# Mutating a minibinder against a Pseudovibrio DUF2147 protein

The starting design was a 67-residue minibinder that laid its third strand along an edge strand of the target, a DUF2147 domain-containing protein from Pseudovibrio. All structures and binding outcomes here were computed, not measured.

Target: MAAATAVCLLSPSLSASQIEGSWLTGDGAIVQIRPCSDGLCGKLVDFPPPAGEVKEKITDRYNEDKSKRNRKVLGINVLWNMAPVDDTTWAGMVYDPKRGLSAKATLELQKNGKLTLTGCKKVVVDICMSEDWVRSASR

Starting design: MKKKILKYSFEETEDEIKLTAQYSETKSLTISKTPKPDEDREEIKQELLDIAEIIVKYNLDFFFFFN

Here is the predicted structure of the unmutated complex.
């Protein structure tokens, strides 16, 4: 049996898997990108908690859906429906549990191996926020 | 840690004035506006920069999960 054995884990590495794996965000969180039902999802698997808080106890307390506010933030999907737009770009949705906000997002794999997340919001002006992620050794 | 705008630039076309600002080694933002014909473009640039400075100074950025 192949060492990966979960053949599904090896098979997804073919195309959508350019960005599969663990990514370290600019603020020290780890997002794990893997296939899900409708493209790629990103699970928040680690983050530095605010001072005085315990990572495993922080709830999704700002979620607009009141029924989701008691779930723990650790382990939620913060990216979903990420589908390829071209060879180096995926588009889908991002959720920010710090603000309780969702938006359309892109992930762009740079030539230097960094992954740039961009999320946009239209108010009176168009505002987009971007952050570079680096691949994490942690699986 | 407090964030500050590290560098910024403007791009202009007839239909858009866009500010791009880097405020950490990993983070940037863009703010754009379609100017009306009678608006002063330099005043718009200052307005966009003021907005970016407020966002960065008060940690109002979005989509970066924690901290």
């Amino acid at each position: 049996m192949a060492a990966a054995t979960a053949v599904c884990l090896l098979s997804p590495s073919l195309s959508a898997s350019q960005i599969e794996g663990s990514w370290l965000t600019g603020d020290g969180a780890i997002v794990q990108i893997r296939p899900c039902s409708d493209g790629l999802c990103g699970k928040l698997v680690d983050f530095p908690p605010p001072a005085g808080e315990v990572k495993e106890k922080i709830t999704d307390r700002y979620n607009e859906d009141k029924s989701k506010r008691n779930r723990k933030v650790l382990g939620i999907n913060v990216l979903w429906n990420m589908a390829p737009v071209d060879d180096t770009t995926w588009a889908g949705m991002v959720y920010d549990p710090k603000r309780g906000l969702s938006a359309k997002a892109t992930l762009e794999l740079q030539k230097n191996g960094k992954l740039t997340l961009t999320g946009c919001k239209k108010v009176v002006v168009d505002i987009c926020m971007s952050e570079d992620w680096v691949r994490s050794a942690s699986r | 840690m407090k964030k500050k705008i590290l560098k910024y630039s403007f791009e202009e076309t007839e239909d858009e004035i866009k500010l791009t600002a880097q405020y950490s080694e990993t983070k940037s933002l863009t703010i754009s506006k379609t100017p009306k014909p009678d608006e002063d473009r330099e005043e718009i640039k200052q307005e966009l920069l003021d907005i970016a400075e407020i966002i960065v100074k008060y940690n109002l950025d979005f989509f970066f999960f924690f901290n």

Binder residues 26, 28, 30 and 32 formed backbone hydrogen bonds with the target's Asp132, Ser130, Cys128 and Asp126, respectively. Binder Leu29, Ile31 and Ile55 covered the target's hydrophobic Val125, Ile127 and Met129, while a tail, Phe62 through Phe66, spread over the neighboring surface.

## Design 1: I55Y, F63M, N67D

Binder Ile55 had touched target Ile127 and Met129; Phe63, a patch including target Val94, Asp96 and Leu101; and Asn67, target Asp27. Predicted affinity was lower than the start's. Tyr55 kept only Ile127, and Met63 moved to target Leu117 and Met129. Asp67's new salt bridge with target Lys98 apparently could not offset the lost packing.

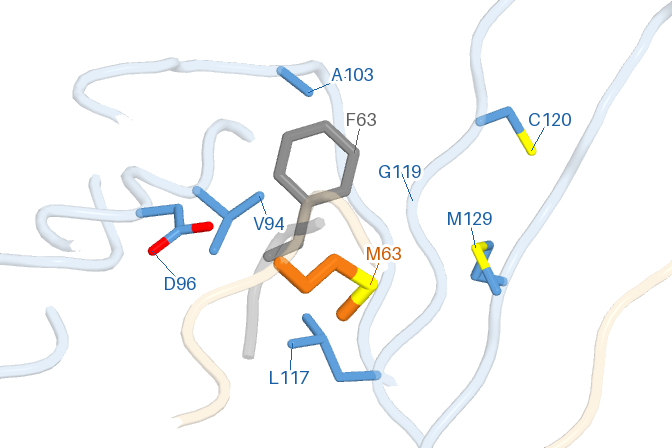
F63M near target Val94, Asp96 and Met129, with the old side chain gray, the new one orange and target residues blue. These views use one predicted model apiece and draw its polar contacts as dashes; some don't hold up in repeat predictions, and the text doesn't count them.

## Design 2: T30S, F64D

Binder Thr30 had paired with target Cys128, and Phe64 had rested on target Met129 through Glu131. This design was expected to be a weaker binder. Ser30 kept the pairing, but Asp64 lost the packing and sat near target Asp27, where like charges probably repelled.

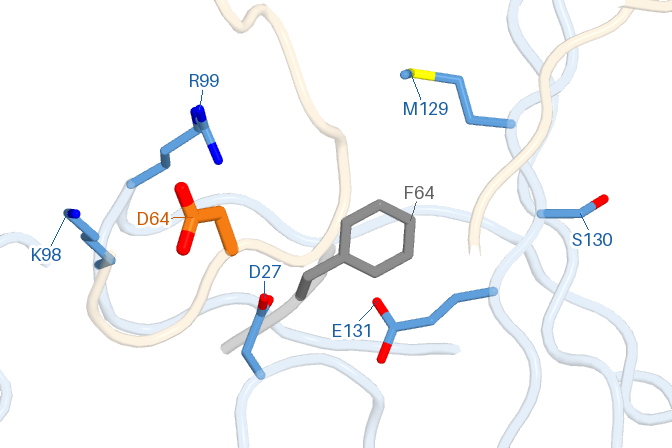
F64D with target Asp27, Met129 and Glu131.

## Design 3: S28P, D61E

Binder Ser28 had paired with target Ser130, while Asp61 had contacted target Arg99 and Met129. Predicted affinity was far lower, and the binder could not be placed reliably. Proline lacks the backbone NH used in strand pairing, making it the likelier cause.

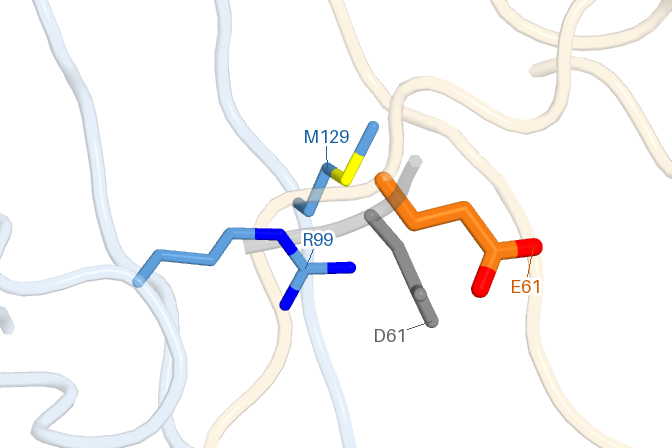
D61E with target Arg99 and Met129.

## Design 4: S28L, I31Q, S32E

Binder Ser28 and Ser32 had paired with target Ser130 and Asp126, and Ile31 had covered target Val125 and Ile127. A weaker binder was expected. Leu28 and Gln31 kept those partners, but Glu32 lost its backbone bond, perhaps repelled by Asp126.

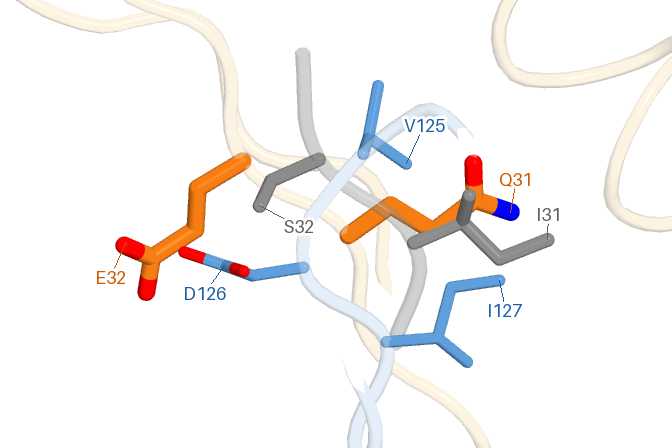
I31Q and S32E with target Val125, Asp126 and Ile127.

## Design 5: S28G, F63L

The mutations replaced binder Ser28, opposite target Ser130, and Phe63, on the target's Val94 patch. Predicted affinity fell. Gly28 stayed paired, while Leu63 left target Asp96, Leu101 and Ala103 for Leu117, Thr118 and Met129. That patch may suit a ring better, though glycine could also have loosened the strand.

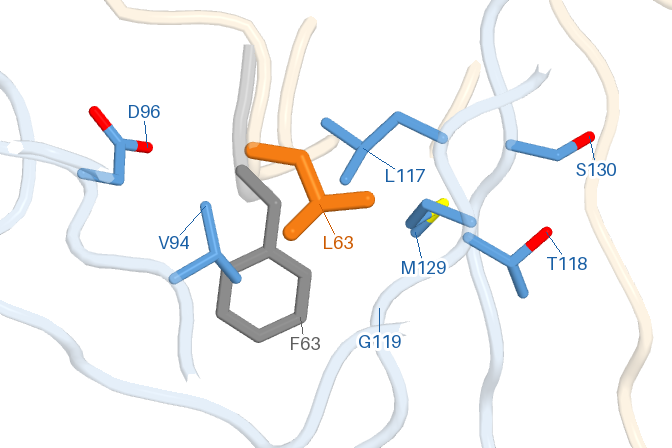
F63L with target Val94, Asp96, Leu117 and Met129.

## Design 6: D61N, F65L, F66L

Binder Asp61 had touched target Arg99 and Met129. Phe65 had reached target Val78, Val94 and Trp133, among others, and Phe66 a cluster including target Leu44, Phe47 and Val73. The result was expected to be a much weaker binder. Asn61 lost Met129, Leu65 kept only Val78, and Leu66 touched target Phe47, Pro97 and Lys98. In this tail arrangement, leucines probably filled the surface poorly.

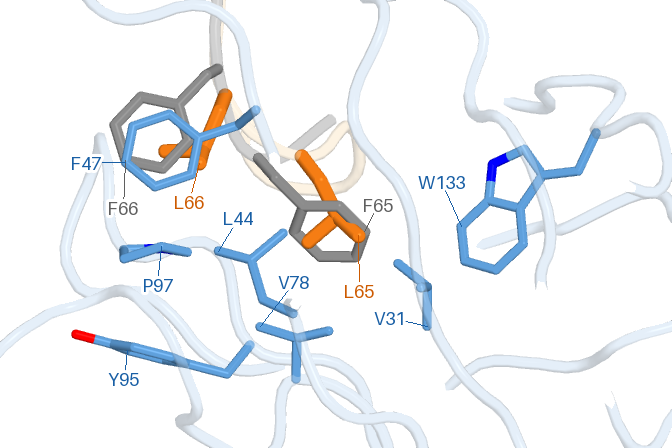
F65L and F66L with target Phe47, Val78 and Trp133.

## Design 7: T30S, I31V

Binder Thr30 had paired with target Cys128, and Ile31 had lain against target Val125 and Ile127. Predicted affinity was higher, and this became the running best. Ser30 stayed paired, Val31 touched only Val125, and binder Ile51 now reached Val125 too. Smaller side chains may have let the helix settle closer, though neither mutation was tested alone.

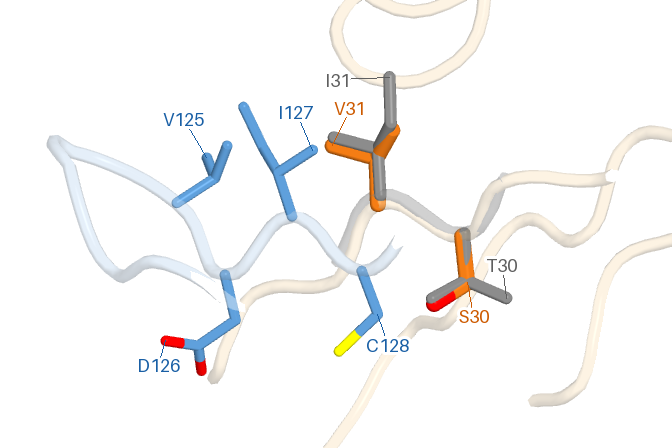
I31V and T30S with target Val125, Ile127 and Cys128.

## Design 8: S30V, F64L, F65Y

Binder Ser30 had paired with target Cys128, Phe64 had covered target Met129 through Glu131, and Phe65 had occupied the target's Val78–Trp133 patch. Against the new running best, predicted affinity was lower. Val30 stayed paired. Leu64 took over part of that patch, while Tyr65 turned toward target Asp27, Lys98 and Arg99, plausibly a poor trade for a buried ring.

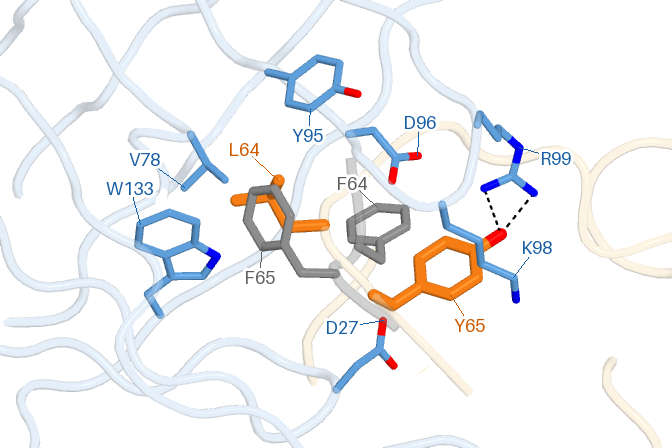
F65Y and F64L with target Val78, Arg99 and Trp133.

## Design 9: T26L, S28A, L60M

Binder Thr26 and Ser28 had paired with target Asp132 and Ser130, and Leu60 had grazed target Arg99 and Met129. The design was expected to be a weaker binder. Both pairings survived, and Met60 only brushed Met129. Binder Phe63 lost its hydrogen bond to target Asp96, but the contacts offered no clear explanation.

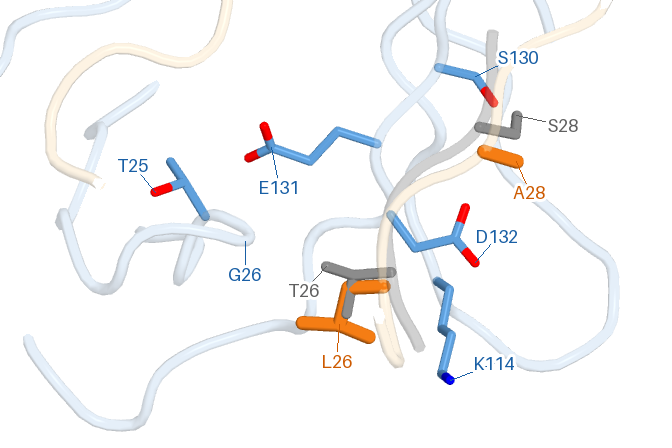
T26L and S28A with target Gly26, Ser130 and Asp132.

## Design 10: K36L, F62I

Binder Lys36 had made no lasting target contact, and Phe62 had leaned on target Lys121 and Met129. Predicted affinity dropped. Leu36 stayed off the interface, Ile62 kept only Met129, and binder Phe63 and Phe65 lost contacts with target Asp96. With its neighbors unchanged, isoleucine may have unsettled the tail.

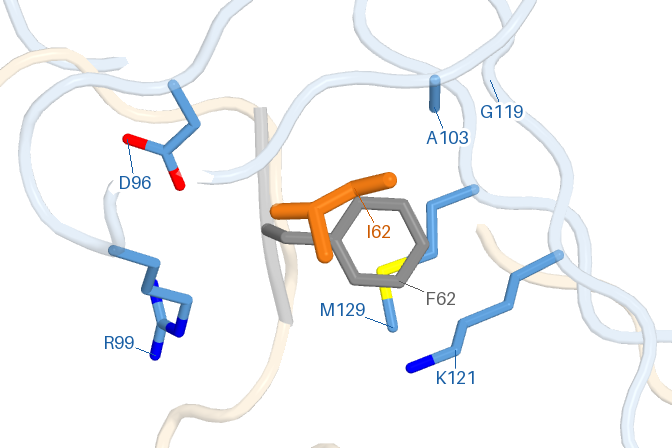
F62I with target Asp96, Lys121 and Met129.

## Design 11: L29Y, L48F, F65L, F66Y

Binder Leu29 had touched target Met129, Leu48 had skimmed target Val125, and Phe65 and Phe66 had filled the patches around target Val78 and Phe47. A far weaker binder was expected, and no dependable complex emerged. Crowding at 29 and 48 or lost tail packing could each have contributed.

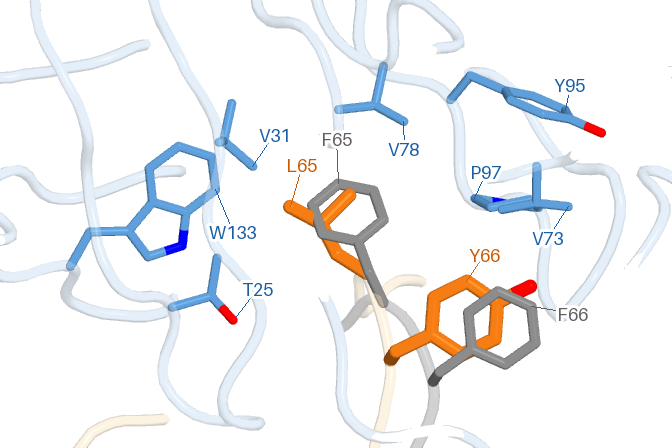
F65L and F66Y with target Val73, Val78 and Trp133.

## Design 12: S30A, V31L, K33A, F66R

Binder Ser30 had paired with target Cys128, Val31 and Lys33 had flanked target Val125, and Phe66 had sat by target Phe47. Predicted affinity was much lower. Ala30 stayed paired, but Leu31 switched to target Ile127, Ala33 lost contact, and Arg66 moved beside target Asp27 and Arg99. Uncovering Val125 and bringing positive charges together probably both hurt.

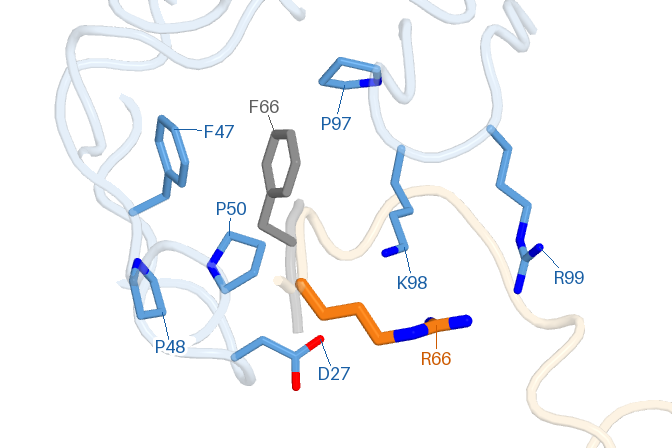
F66R with target Asp27, Phe47 and Arg99.

## Design 13: T26I, S30N, V31I

Binder Thr26 and Ser30 had paired with target Asp132 and Cys128, and Val31 had touched target Val125. This was expected to be a weaker binder. The pairings held, Ile26 added target Glu131, and Ile31 regained target Ile127, so the contacts did not explain the decline.

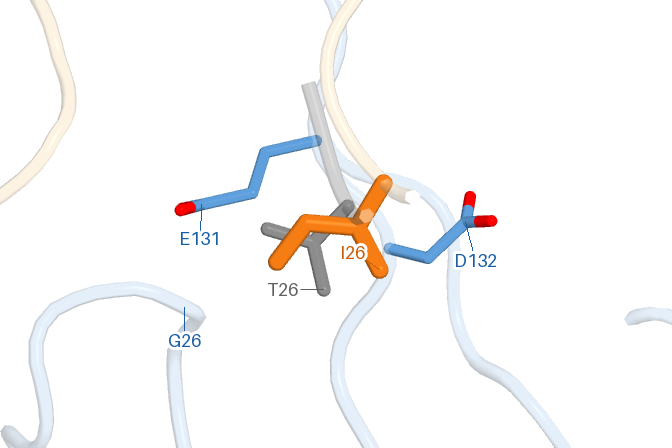
T26I with target Gly26, Glu131 and Asp132.

## Design 14: F62I, F64D, F65L, F66P

Binder Phe62 had touched target Lys121 and Met129, Phe64 target Met129 through Glu131, and Phe65 and Phe66 the target's Val78 and Phe47 patches. The design was expected to be a stronger binder and became the running best.

The pose shifted. Ile62 lay along target Gly119 through Lys121 and against Met129, and both Ile62 and Leu65 made backbone hydrogen bonds to Lys121. Leu65 also touched target Ile127, Asp64 formed a salt bridge with target Arg99, and Pro66 made little contact. F62I, F64D and F65L had each appeared in designs with lower predicted affinity, so their value probably depended on the whole tail rearranging.

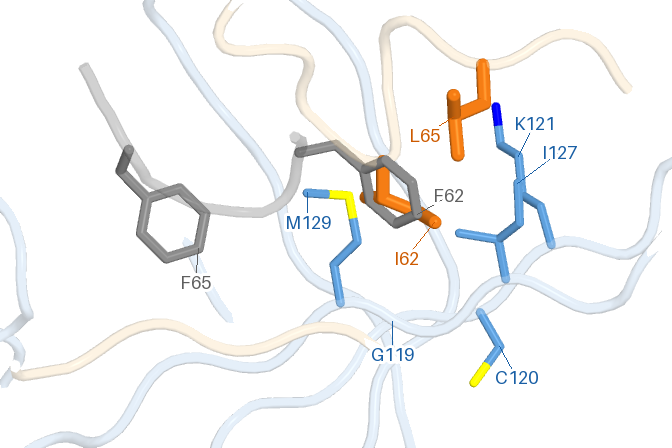
F65L and F62I with target Lys121, Ile127 and Met129, the old binder laid onto the new pose.

## Design 15: F10W, T20F, D61K

Binder Phe10 and Thr20 had lain away from the interface. Asp61 had formed a salt bridge with target Arg99 but sat close to target Asp96. Predicted affinity rose, making this the running best. Lys61 bridged to target Asp27 and still touched Arg99, and binder Phe63 gained target Val94. Relieving repulsion from Asp96 likely helped, although Trp10 and Phe20, still off the interface, could have acted through the fold.

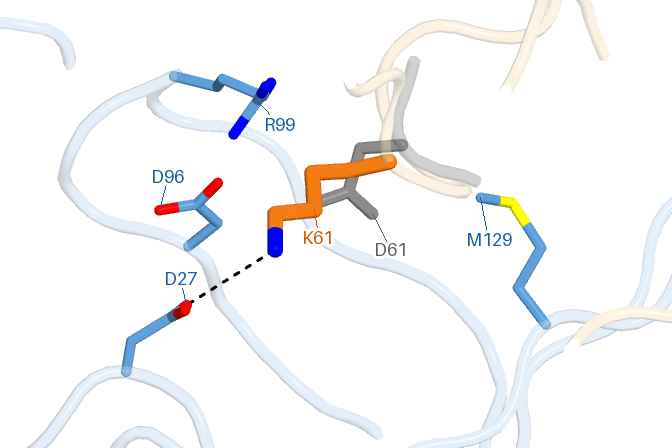
D61K with target Asp27, Asp96 and Arg99.

## Design 16: E25K, L29I, S32E, E47V

Binder Glu25 had grazed target Asp132, and Glu47 target Val124 and Val125. Leu29 had covered target Met129, and Ser32 had paired with target Asp126. Predicted affinity was far lower, with no trustworthy placement. As in design 4, glutamate opposite Asp126 was a suspect, but it was not isolated.

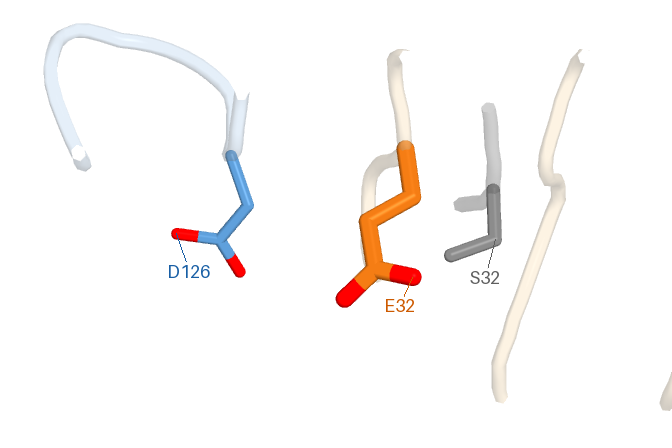
S32E with target Asp126.

## Design 17: K27S, I55L, D64A

Binder Lys27 and Asp64 had formed salt bridges with target Asp27 and Arg99, respectively, and Ile55 had covered target Ile127 and Met129. The outcome was expected to be a much weaker binder, and its position remained uncertain. Removing those charged partners was a plausible cause, as was reshaping the helix contact.

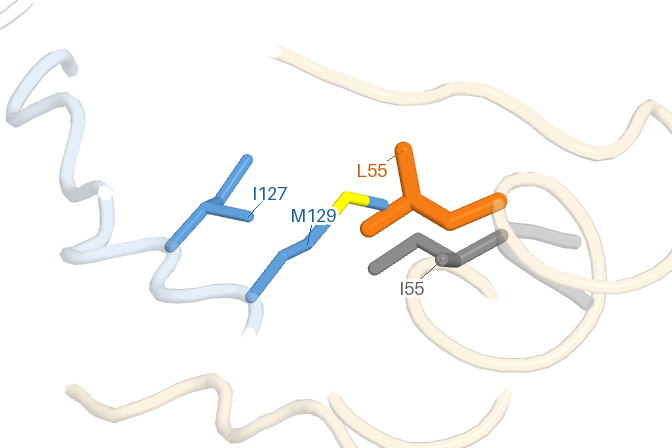
I55L with target Ile127 and Met129.

## What this target wants from a binder

Design 15 was the best overall, with a confidently modelled interface and far higher predicted affinity than the start. It carried F10W, T20F, T30S, I31V, D61K, F62I, F64D, F65L and F66P.

Final design: MKKKILKYSWEETEDEIKLFAQYSETKSLSVSKTPKPDEDREEIKQELLDIAEIIVKYNLKIFDLPN

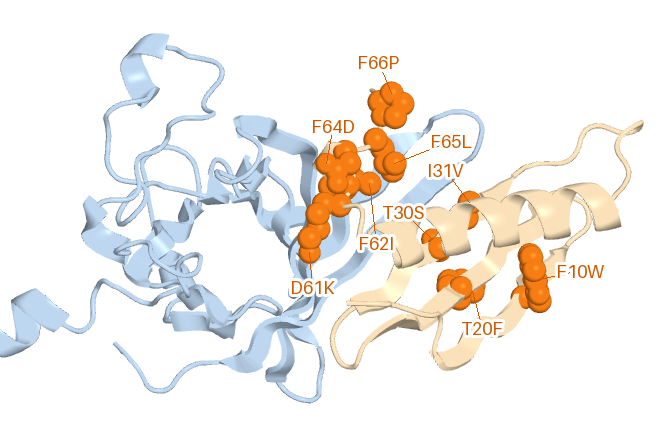
The final complex, with the target pale blue, the binder pale orange and side chains that differ from the start as orange spheres.

The predictions favored a strand pairing through binder positions 26, 28, 30 and 32, with small polar side chains there. Beside it, they favored aliphatic cover for target Val125, Ile127 and Met129, supplied by binder Leu29, Val31, Leu48, Ile51 and Ile55.

In the tail, they favored Phe63 on the target's Val94–Leu101 patch, with Ile62 and Leu65 presenting backbone to target Lys121. The preferred charges were binder Lys27 and Lys61 facing target Asp27, and Asp64 facing target Arg99.

Since mutations always came in groups, the cautions are inferences. The predictions argued against proline in the pairing strand, glutamate opposite target Asp126, replacing binder Phe63, and changing the aromatic tail piecemeal.